# Nanobody variants against a polymerase beta nucleotidyltransferase domain-containing protein from *Picosynechococcus* sp. PCC 7003

Target: MGSSQADTDYFAYWQREKQRRAAIAQQLQQQARAMLPELVSILVTQFQVTRIILFGSLVRGNFDEQSDLDLAVAGLAPQDFFRAYAMVNDHSPFPVDLKPLEAVDDSFRAKVERMGECLYESNHTSGDRRDYH

Starting nanobody, numbered sequentially: EVQLVESGGGLVQPGGSLRLSCAASGFTISSAYMAWFRQAPGKEREFVAESKIDGGTEYGASVVGRFTMSRDDSKNTVYLQMNSLRAEDTAVYYCAALVIYASGSYPYYWGQGTLVTVSS

The predicted pose of the binder on its target:
């Protein structure tokens, strides 16, 4: 009798608290996603990156203020890695973790390609590639 | 296992000098791009210097002309000579390496950091 109504009231309280925390997290995720176009532009135009995949907490939906922006990239030369890393971090209020797809193991690459969100991929008509070189 | 161990941090007066060391183990620095980054309280990591495999070096705009990065292959160690130090150089300094393995993988690693405090 009373325990059924008290359980319902308790459940409603926790649902409201859960929704409040979800709204805060969603706003933070939107702020983080707002940075992505600039980071994509830097990587594509200055470092000739050909594919960019978002992974990690921002894709899973548990991004918080201590989270990194996790980017996997194709076409980044090893000699440019630290320069690219520095530049994307200079243009982001969140730490950026940058993972070259050519340099990670097959298991990691397969997971990122399966579960990640593609932000950029260069496409070329037959035989042509846009000249970034 | 790969380790990067920074040392040489400490308290120094403005205008002073300090030399940081980063001893590498688990790989040979001749097969790696080596770098220094720093992080002041409440800020993101900032690029300081890079020593490339081909011998090239690059510096952040805020430190160029004052800091010099070098390698000693015989000790598998890189150095950061910091001259004309200023209060804004106060930070934890991190050694980083992008290691090129024959497998084709290029993982990168961070050291634990060494604190440099520039204070009068």
């Amino acid at each position: 009798m009373g325990s059924s109504q008290a359980d319902t009231d308790y459940f409603a309280y926790w649902q409201r608290e859960k929704q409040r925390r979800a709204a805060i997290a969603q706003q933070l995720q939107q702020q983080a996603r707002a940075m992505l176009p600039e980071l994509v532009s830097i990587l594509v135009t200055q470092f000739q990156v050909t594919r960019i995949i978002l992974f990690g907490s921002l894709v899973r939906g548990n991004f918080d203020e201590q989270s990194d922006l996790d980017l996997a990239v194709a076409g980044l030369a090893p000699q440019d890695f630290f320069r690219a890393y520095a530049m994307v971090n200079d243009h982001s209020p969140f730490p950026v973790d940058l993972k070259p797809l050519e340099a990670v193991d097959d298991s990691f690459r397969a997971k990122v390609e399966r579960m990640g969100e593609c932000l950029y991929e260069s496409n070329h008509t037959s035989g042509d590639r846009r000249d970034y070189h | 296992e790969v380790q990067l161990v920074e040392s040489g941090g400490g308290l120094v007066q403005p205008g002073g000098s300090l030399r940081l060391s980063c001893a590498a183990s688990g790989f040979t620095i001749s097969s790696a791009y080596m770098a220094w980054f720093r992080q002041a309280p409440g800020k993101e990591r900032e690029f300081v210097a890079e020593s490339k495999i081909d011998g090239g070096t690059e510096y952040g705009a805020s430190v160029v002309g004052r800091f010099t990065m070098s390698r000693d292959d015989s000790k598998n160690t890189v150095y950061l000579q910091m001259n004309s130090l200023r209060a804004e150089d106060t930070a934890v300094y991190y050694c980083a390496a992008l290691v090129i393995y024959a497998s084709g993988s290029y993982p990168y690693y961070w050291g634990q950091g060494t604190l440099v405090t520039v204070s009068s």

All structures and effects on binding described here were computed, and none was confirmed by experiment.

## 1. A32S/Y33N/K52Y

Our model estimated that A32S/Y33N/K52Y greatly diminished binding relative to the starting nanobody, which served as the reference until a variant improved on it. In CDR1, Tyr33 had packed against target Pro78, Gln79 and Phe82, which the smaller Asn only grazed. In CDR2, Tyr52 lost the hydrogen bond from Lys52 to the target's Gln79 backbone. Position 32 made no steady contact with either residue.

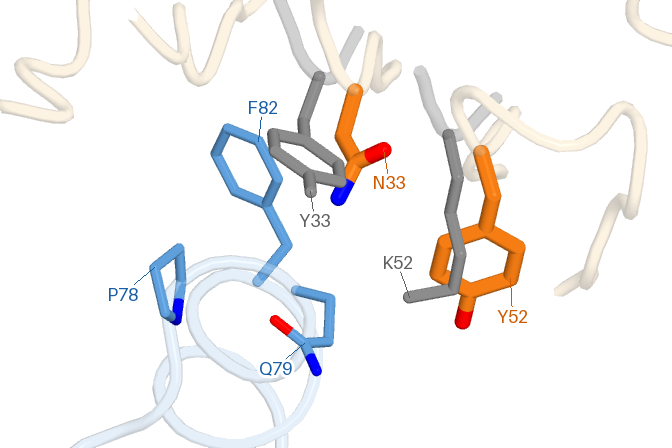
Y33N and K52Y beside target Pro78, Gln79 and Phe82, with old side chains gray, new ones orange and target residues blue. In every panel, a dashed line is a polar contact in that particular model; the text goes by what most predictions agree on, which may be fewer bonds.

## 2. Y33V/E50K/Y108S

Predicted affinity following Y33V/E50K/Y108S fell sharply, and no reliable pose emerged. In the reference, CDR2 Glu50 lay against target Phe82, while CDR3 Tyr108 packed on target Phe81 and hydrogen-bonded to Asp97. Removing two aromatic rings and reversing a charge could each have contributed.

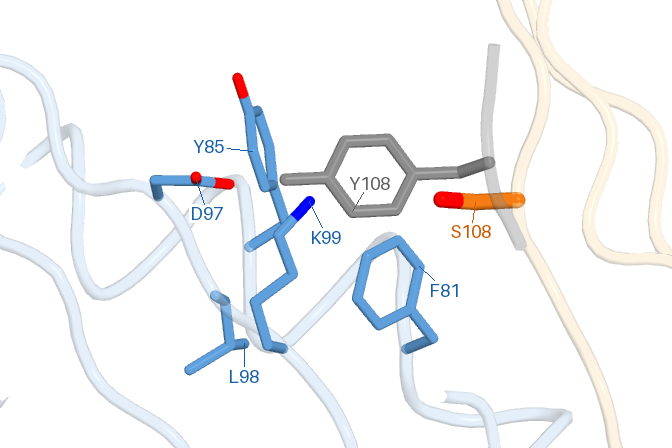
Y108S with target Phe81, Tyr85 and Asp97.

## 3. Y106T/Y108F

In the prediction, Y106T/Y108F weakened binding severely, leaving the pose uncertain. Thr offered less surface than CDR3 Tyr106, which had covered target Pro78 and Ala103, and Phe108 lacked the hydroxyl that had bonded to target Asp97.

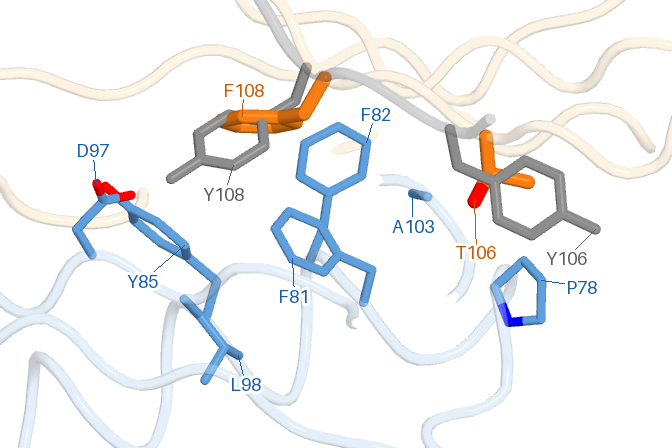
Y106T and Y108F with target Pro78, Phe81, Asp97 and Ala103.

## 4. Y33F/M34W

Y33F/M34W was a probable impairment. Phe33 kept target Gln79 but lost Pro78 and Phe82, and binder Glu50 also left Phe82. CDR1 position 34 only brushed Phe82 before and after. Because that side chain usually points into the nanobody core, the bulky Trp may have displaced the loop.

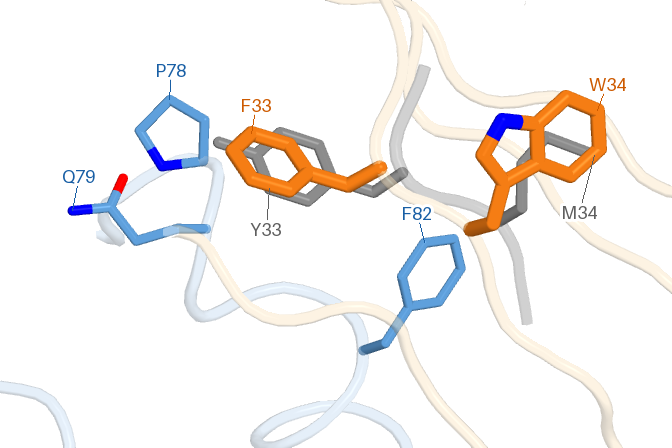
Y33F and M34W with target Pro78, Gln79 and Phe82.

## 5. Y33L/Y108F

Our model estimated that Y33L/Y108F reduced binding substantially. Leu33 retained target Gln79 and Phe82 but missed Pro78, while Phe108 stayed on target Phe81 without the hydrogen bond to Asp97. Both mutations preserved hydrophobic character, yet each gave up a contact and added none.

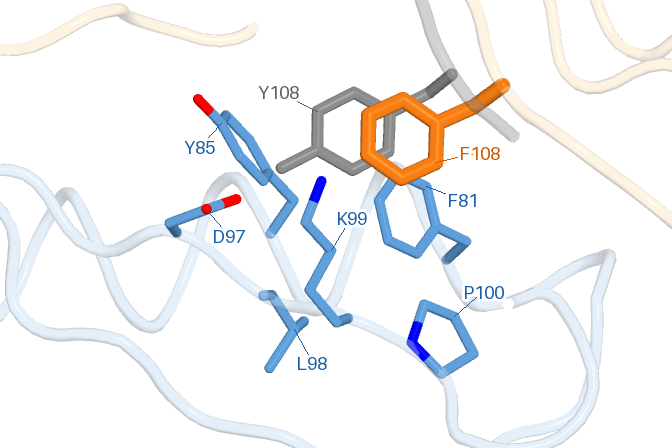
Y108F with target Phe81, Tyr85 and Asp97.

## 6. Y33R

Predicted affinity following Y33R alone dropped steeply. Arg33 packed on target Gln79 and hydrogen-bonded to its backbone, but lost Pro78 and Phe82. A flexible, charged side chain was apparently a poor substitute for an aromatic ring against these nonpolar residues, even with the added bond.

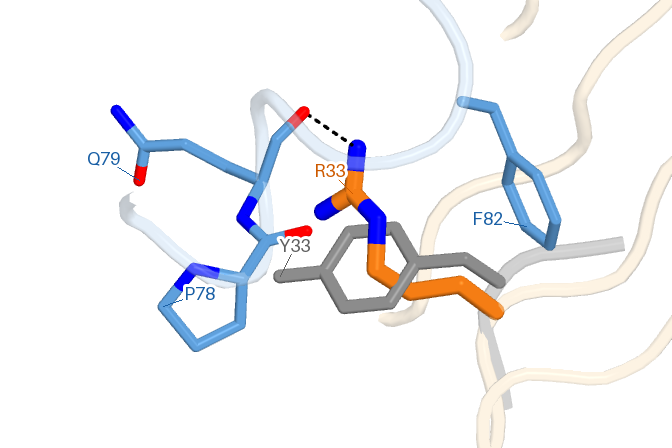
Y33R with target Pro78, Gln79 and Phe82.

## 7. Y33H/L98Q/S105G

The computed effect of Y33H/L98Q/S105G was to weaken binding greatly, with no dependable pose. CDR3 Leu98 had nestled against target Pro78, Phe81 and Phe82, a patch likely to disfavor polar Gln. His33 also reduced the nonpolar surface, and Gly may have loosened CDR3 where Ser105 had skimmed target Ala103.

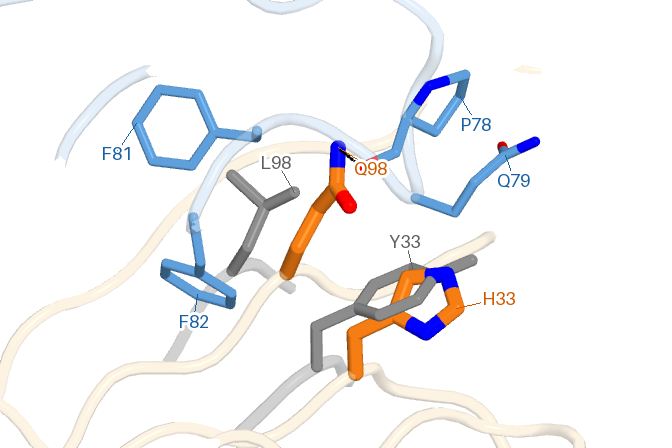
L98Q and Y33H with target Pro78, Gln79, Phe81 and Phe82.

## 8. Y108I

Y108I was a probable improvement and became the reference. Ile108 kept target Phe81 and reached Pro100, although the hydrogen bond to Asp97 disappeared and binder Tyr33 slipped off Pro78. The bond was therefore dispensable, and a branched aliphatic side chain seemed to fit this nonpolar site better than the ring.

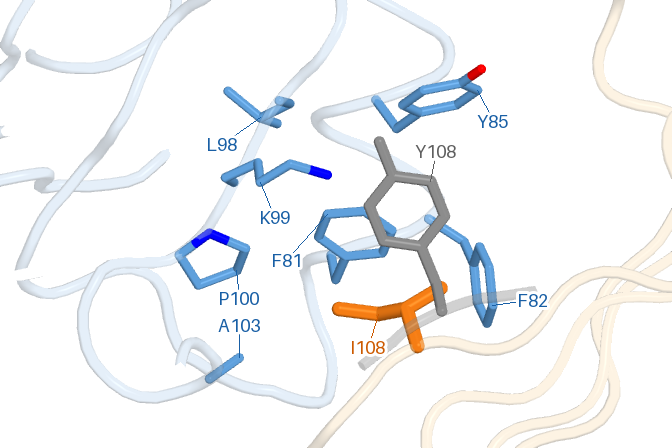
Y108I with target Phe81, Pro100 and Ala103.

## 9. A35F/E58Y

Our model estimated that A35F/E58Y greatly diminished binding, and it could not place the nanobody with confidence. CDR1 Ala35 already touched target Phe82, so a phenyl ring there may have lacked room. CDR2 Glu58 had made only marginal contact with target Arg83.

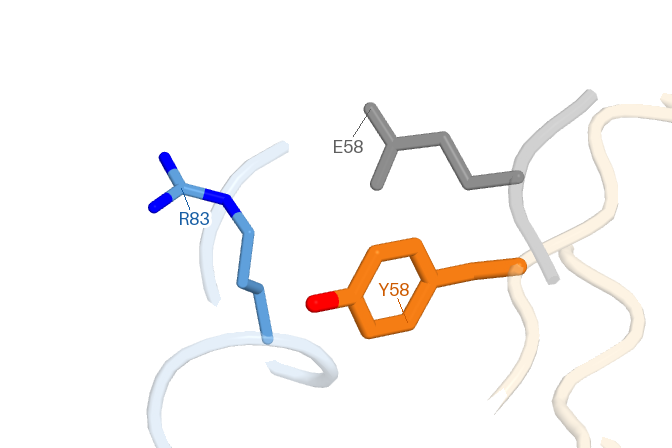
E58Y with target Arg83.

## 10. L98Y

Predicted affinity following L98Y decreased. Tyr98 touched target Pro78, Phe81 and Phe82 as Leu had, and binder Tyr33 regained Pro78. However, binder Tyr106 lost interactions it had in the current reference: packing on target Pro100 and hydrogen bonds to Glu102 and the Leu76 backbone. The larger residue probably pushed this part of CDR3 out of position.

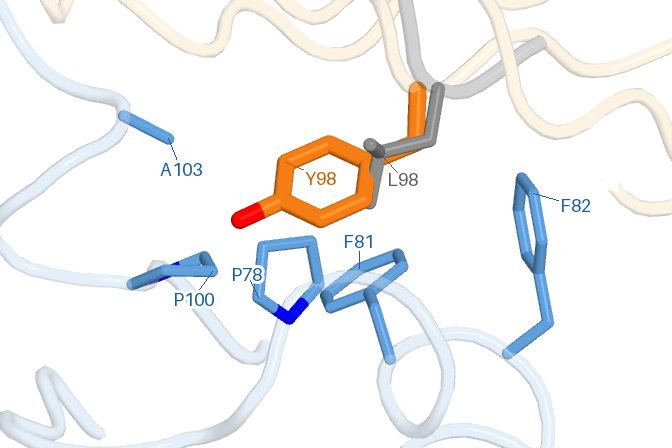
L98Y with target Pro78, Phe81, Phe82 and Pro100.

## 11. A35M/A96V

As modelled, A35M/A96V weakened binding severely and gave no trustworthy pose. Ala35 and CDR3 Ala96 had both contacted target Phe82. Their small methyl groups likely left space for its ring, which longer or branched side chains would crowd.

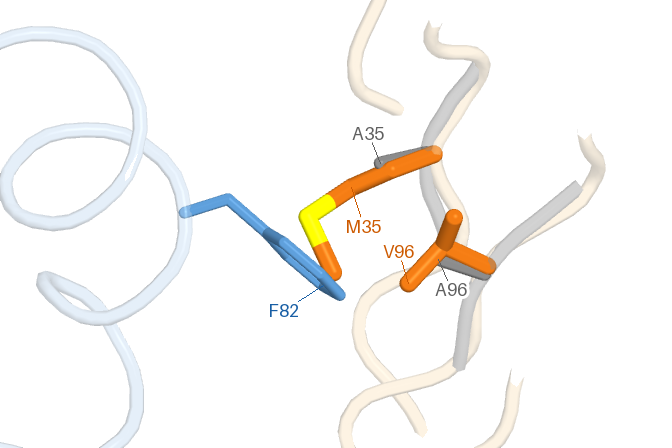
A35M and A96V, laid onto the earlier design's pose, with target Phe82.

## 12. S105K/P107S

S105K/P107S was a probable improvement, and both CDR3 mutations were carried forward. Whereas Ser105 had grazed target Glu102, Lys105 formed a salt bridge with target Asp106, albeit near the like-charged Arg109. Ser107 gave up proline's faint contact with target Ala103. Elsewhere, binder Ile100 left Pro78 and Tyr106 lost a hydrogen bond to Glu102. The salt bridge or a freer backbone might have outweighed these losses.

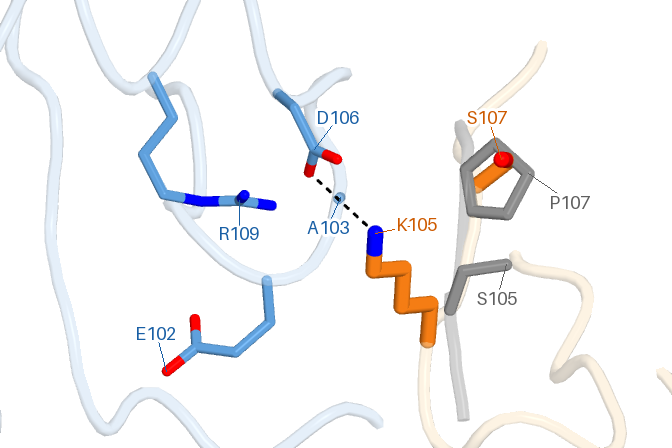
S105K and P107S with target Glu102, Ala103, Asp106 and Arg109.

## 13. E50W/Y106F/I108V

Our model estimated that E50W/Y106F/I108V strongly reduced binding, with the pose unresolved. Trp50 added bulk beside target Phe82, Phe106 lacked the hydroxyl to bond with the target's Leu76 backbone, and Val108 shortened the side chain facing target Phe81 and Pro100. Their individual effects could not be separated.

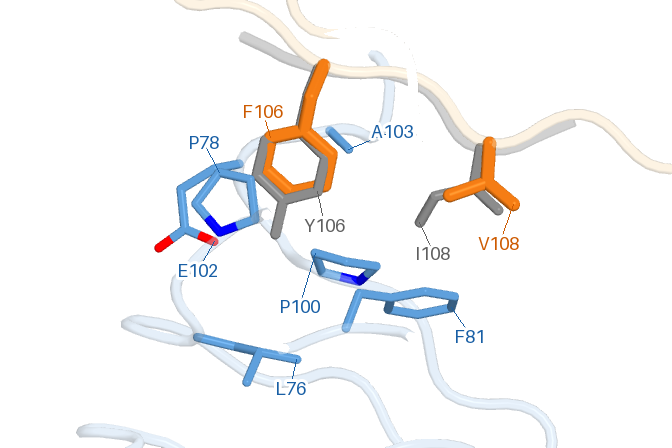
Y106F and I108V with target Leu76, Phe81, Pro100 and Glu102.

## 14. E58D/L98V/Y101R

Predicted affinity following E58D/L98V/Y101R increased, making this variant the reference. Val98 preserved the packing on target Pro78, Phe81 and Phe82, while positions 58 and 101 had no steady contacts before or after. Binder Tyr33 and Ile100 now touched Pro78, and Tyr106 reached target Ala77. The smaller Val may have let the loops settle closer, although it was not tested alone.

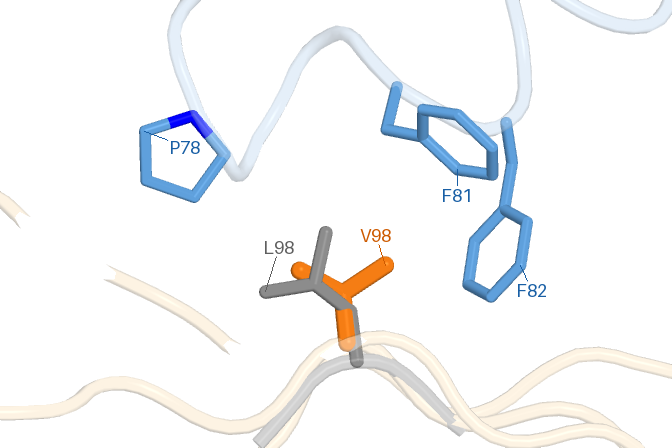
L98V with target Pro78, Phe81 and Phe82.

## 15. Y106S

Y106S by itself weakened predicted binding greatly and left no convincing pose. Tyr106 had spanned target Ala77, Pro78, Pro100, Glu102 and Ala103, hydrogen-bonding to the Leu76 backbone and pairing main chains with Glu102. Ser kept a hydroxyl but presumably could neither fill this space nor reach Leu76.

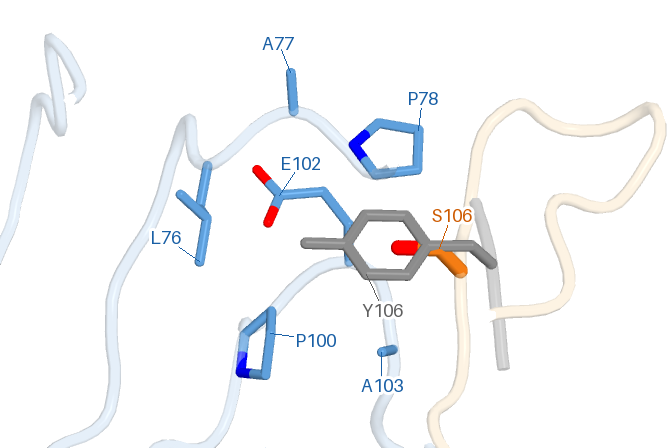
Y106S, laid onto the earlier design's pose, with target Leu76, Ala77, Pro78, Pro100, Glu102 and Ala103.

## 16. K105S/I108F

K105S/I108F was probably a major impairment. Phe108 retained target Pro100 and Ala103 but lost Phe81, and binder Tyr106 lost Ala77 and its main-chain bond with Glu102, suggesting that the ring shifted CDR3. Ser105 merely brushed Glu102. The Lys it replaced lay near target Arg109 and no longer showed the salt bridge in this reference.

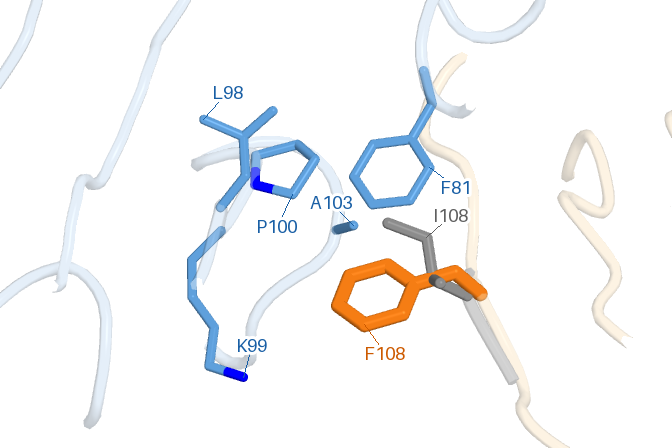
I108F with target Phe81, Pro100 and Ala103.

## 17. M34L/I108A

Our model estimated that M34L/I108A greatly diminished binding. Ala108 held only target Phe81, losing Pro100 and Ala103. Binder Tyr106 gained Phe81 but abandoned Glu102 and Ala103, as though it had slid toward the vacated space. Leu34, like Met, scarcely contacted target Phe82.

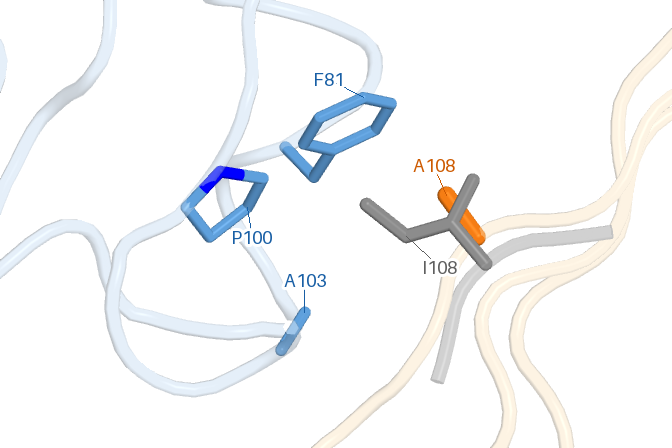
I108A with target Phe81, Pro100 and Ala103.

## 18. M34Y/Y106F/I108Y

Predicted affinity following M34Y/Y106F/I108Y fell sharply. Phe106 kept most contacts but lost target Ala77 and the hydrogen bond to the Leu76 backbone. Tyr108 touched the same residues as Ile, so its contacts explained little. Tyr34 remained marginal to target Phe82, while neighboring Tyr33 lost its packing there.

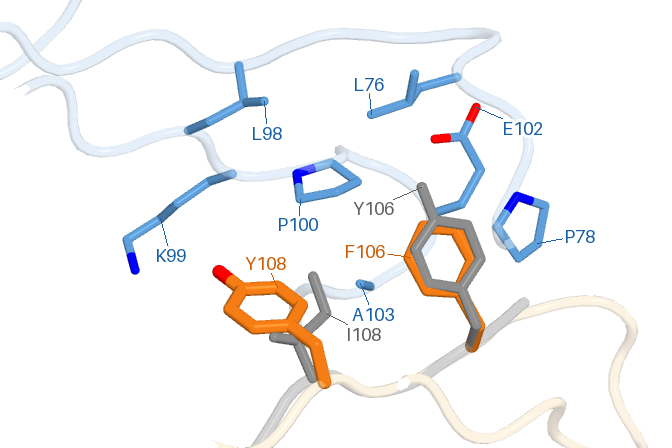
Y106F and I108Y with target Leu76, Pro78, Pro100, Glu102 and Ala103.

## Final design and interface preferences

Variant 14 was the best overall, carrying E58D/L98V/Y101R/S105K/P107S/Y108I. It had a confidently modelled interface and far stronger predicted binding than the starting nanobody.

Final sequence: EVQLVESGGGLVQPGGSLRLSCAASGFTISSAYMAWFRQAPGKEREFVAESKIDGGTDYGASVVGRFTMSRDDSKNTVYLQMNSLRAEDTAVYYCAAVVIRASGKYSIYWGQGTLVTVSS

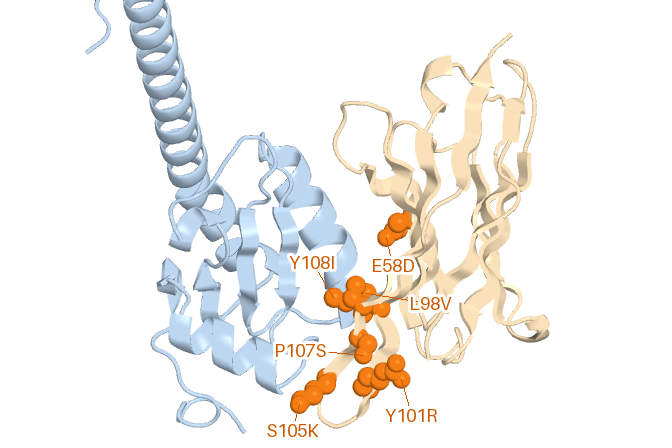
The final complex, with the target pale blue, the binder pale orange and side chains differing from the start as orange spheres.

The predictions favored close nonpolar packing on target Pro78, Phe81 and Phe82, extending to Pro100 and Ala103. On the binder, they favored Tyr33 over Pro78, Gln79 and Phe82, and Tyr106 for its broad packing and hydrogen bond to Leu76. Every variant replacing either tyrosine fared worse. Medium-sized aliphatic residues suited the Phe81 region: Ile at 108, and Val or Leu at 98. Small Ala35 and Ala96 flanked Phe82 together with Glu50, and framework Phe37 and Trp110 covered target Tyr85. The mutations at 58, 101, 105 and 107 were retained without individual evidence of benefit.

The predictions argued against an aromatic ring at 98, and against trading the tyrosines at 33 and 106 for charged or small polar residues. Less directly, since these mutations came in combinations, they disfavored added bulk at 34, 35, 50 and 96, a polar residue at 98, and either shrinking Ile108 or making it aromatic.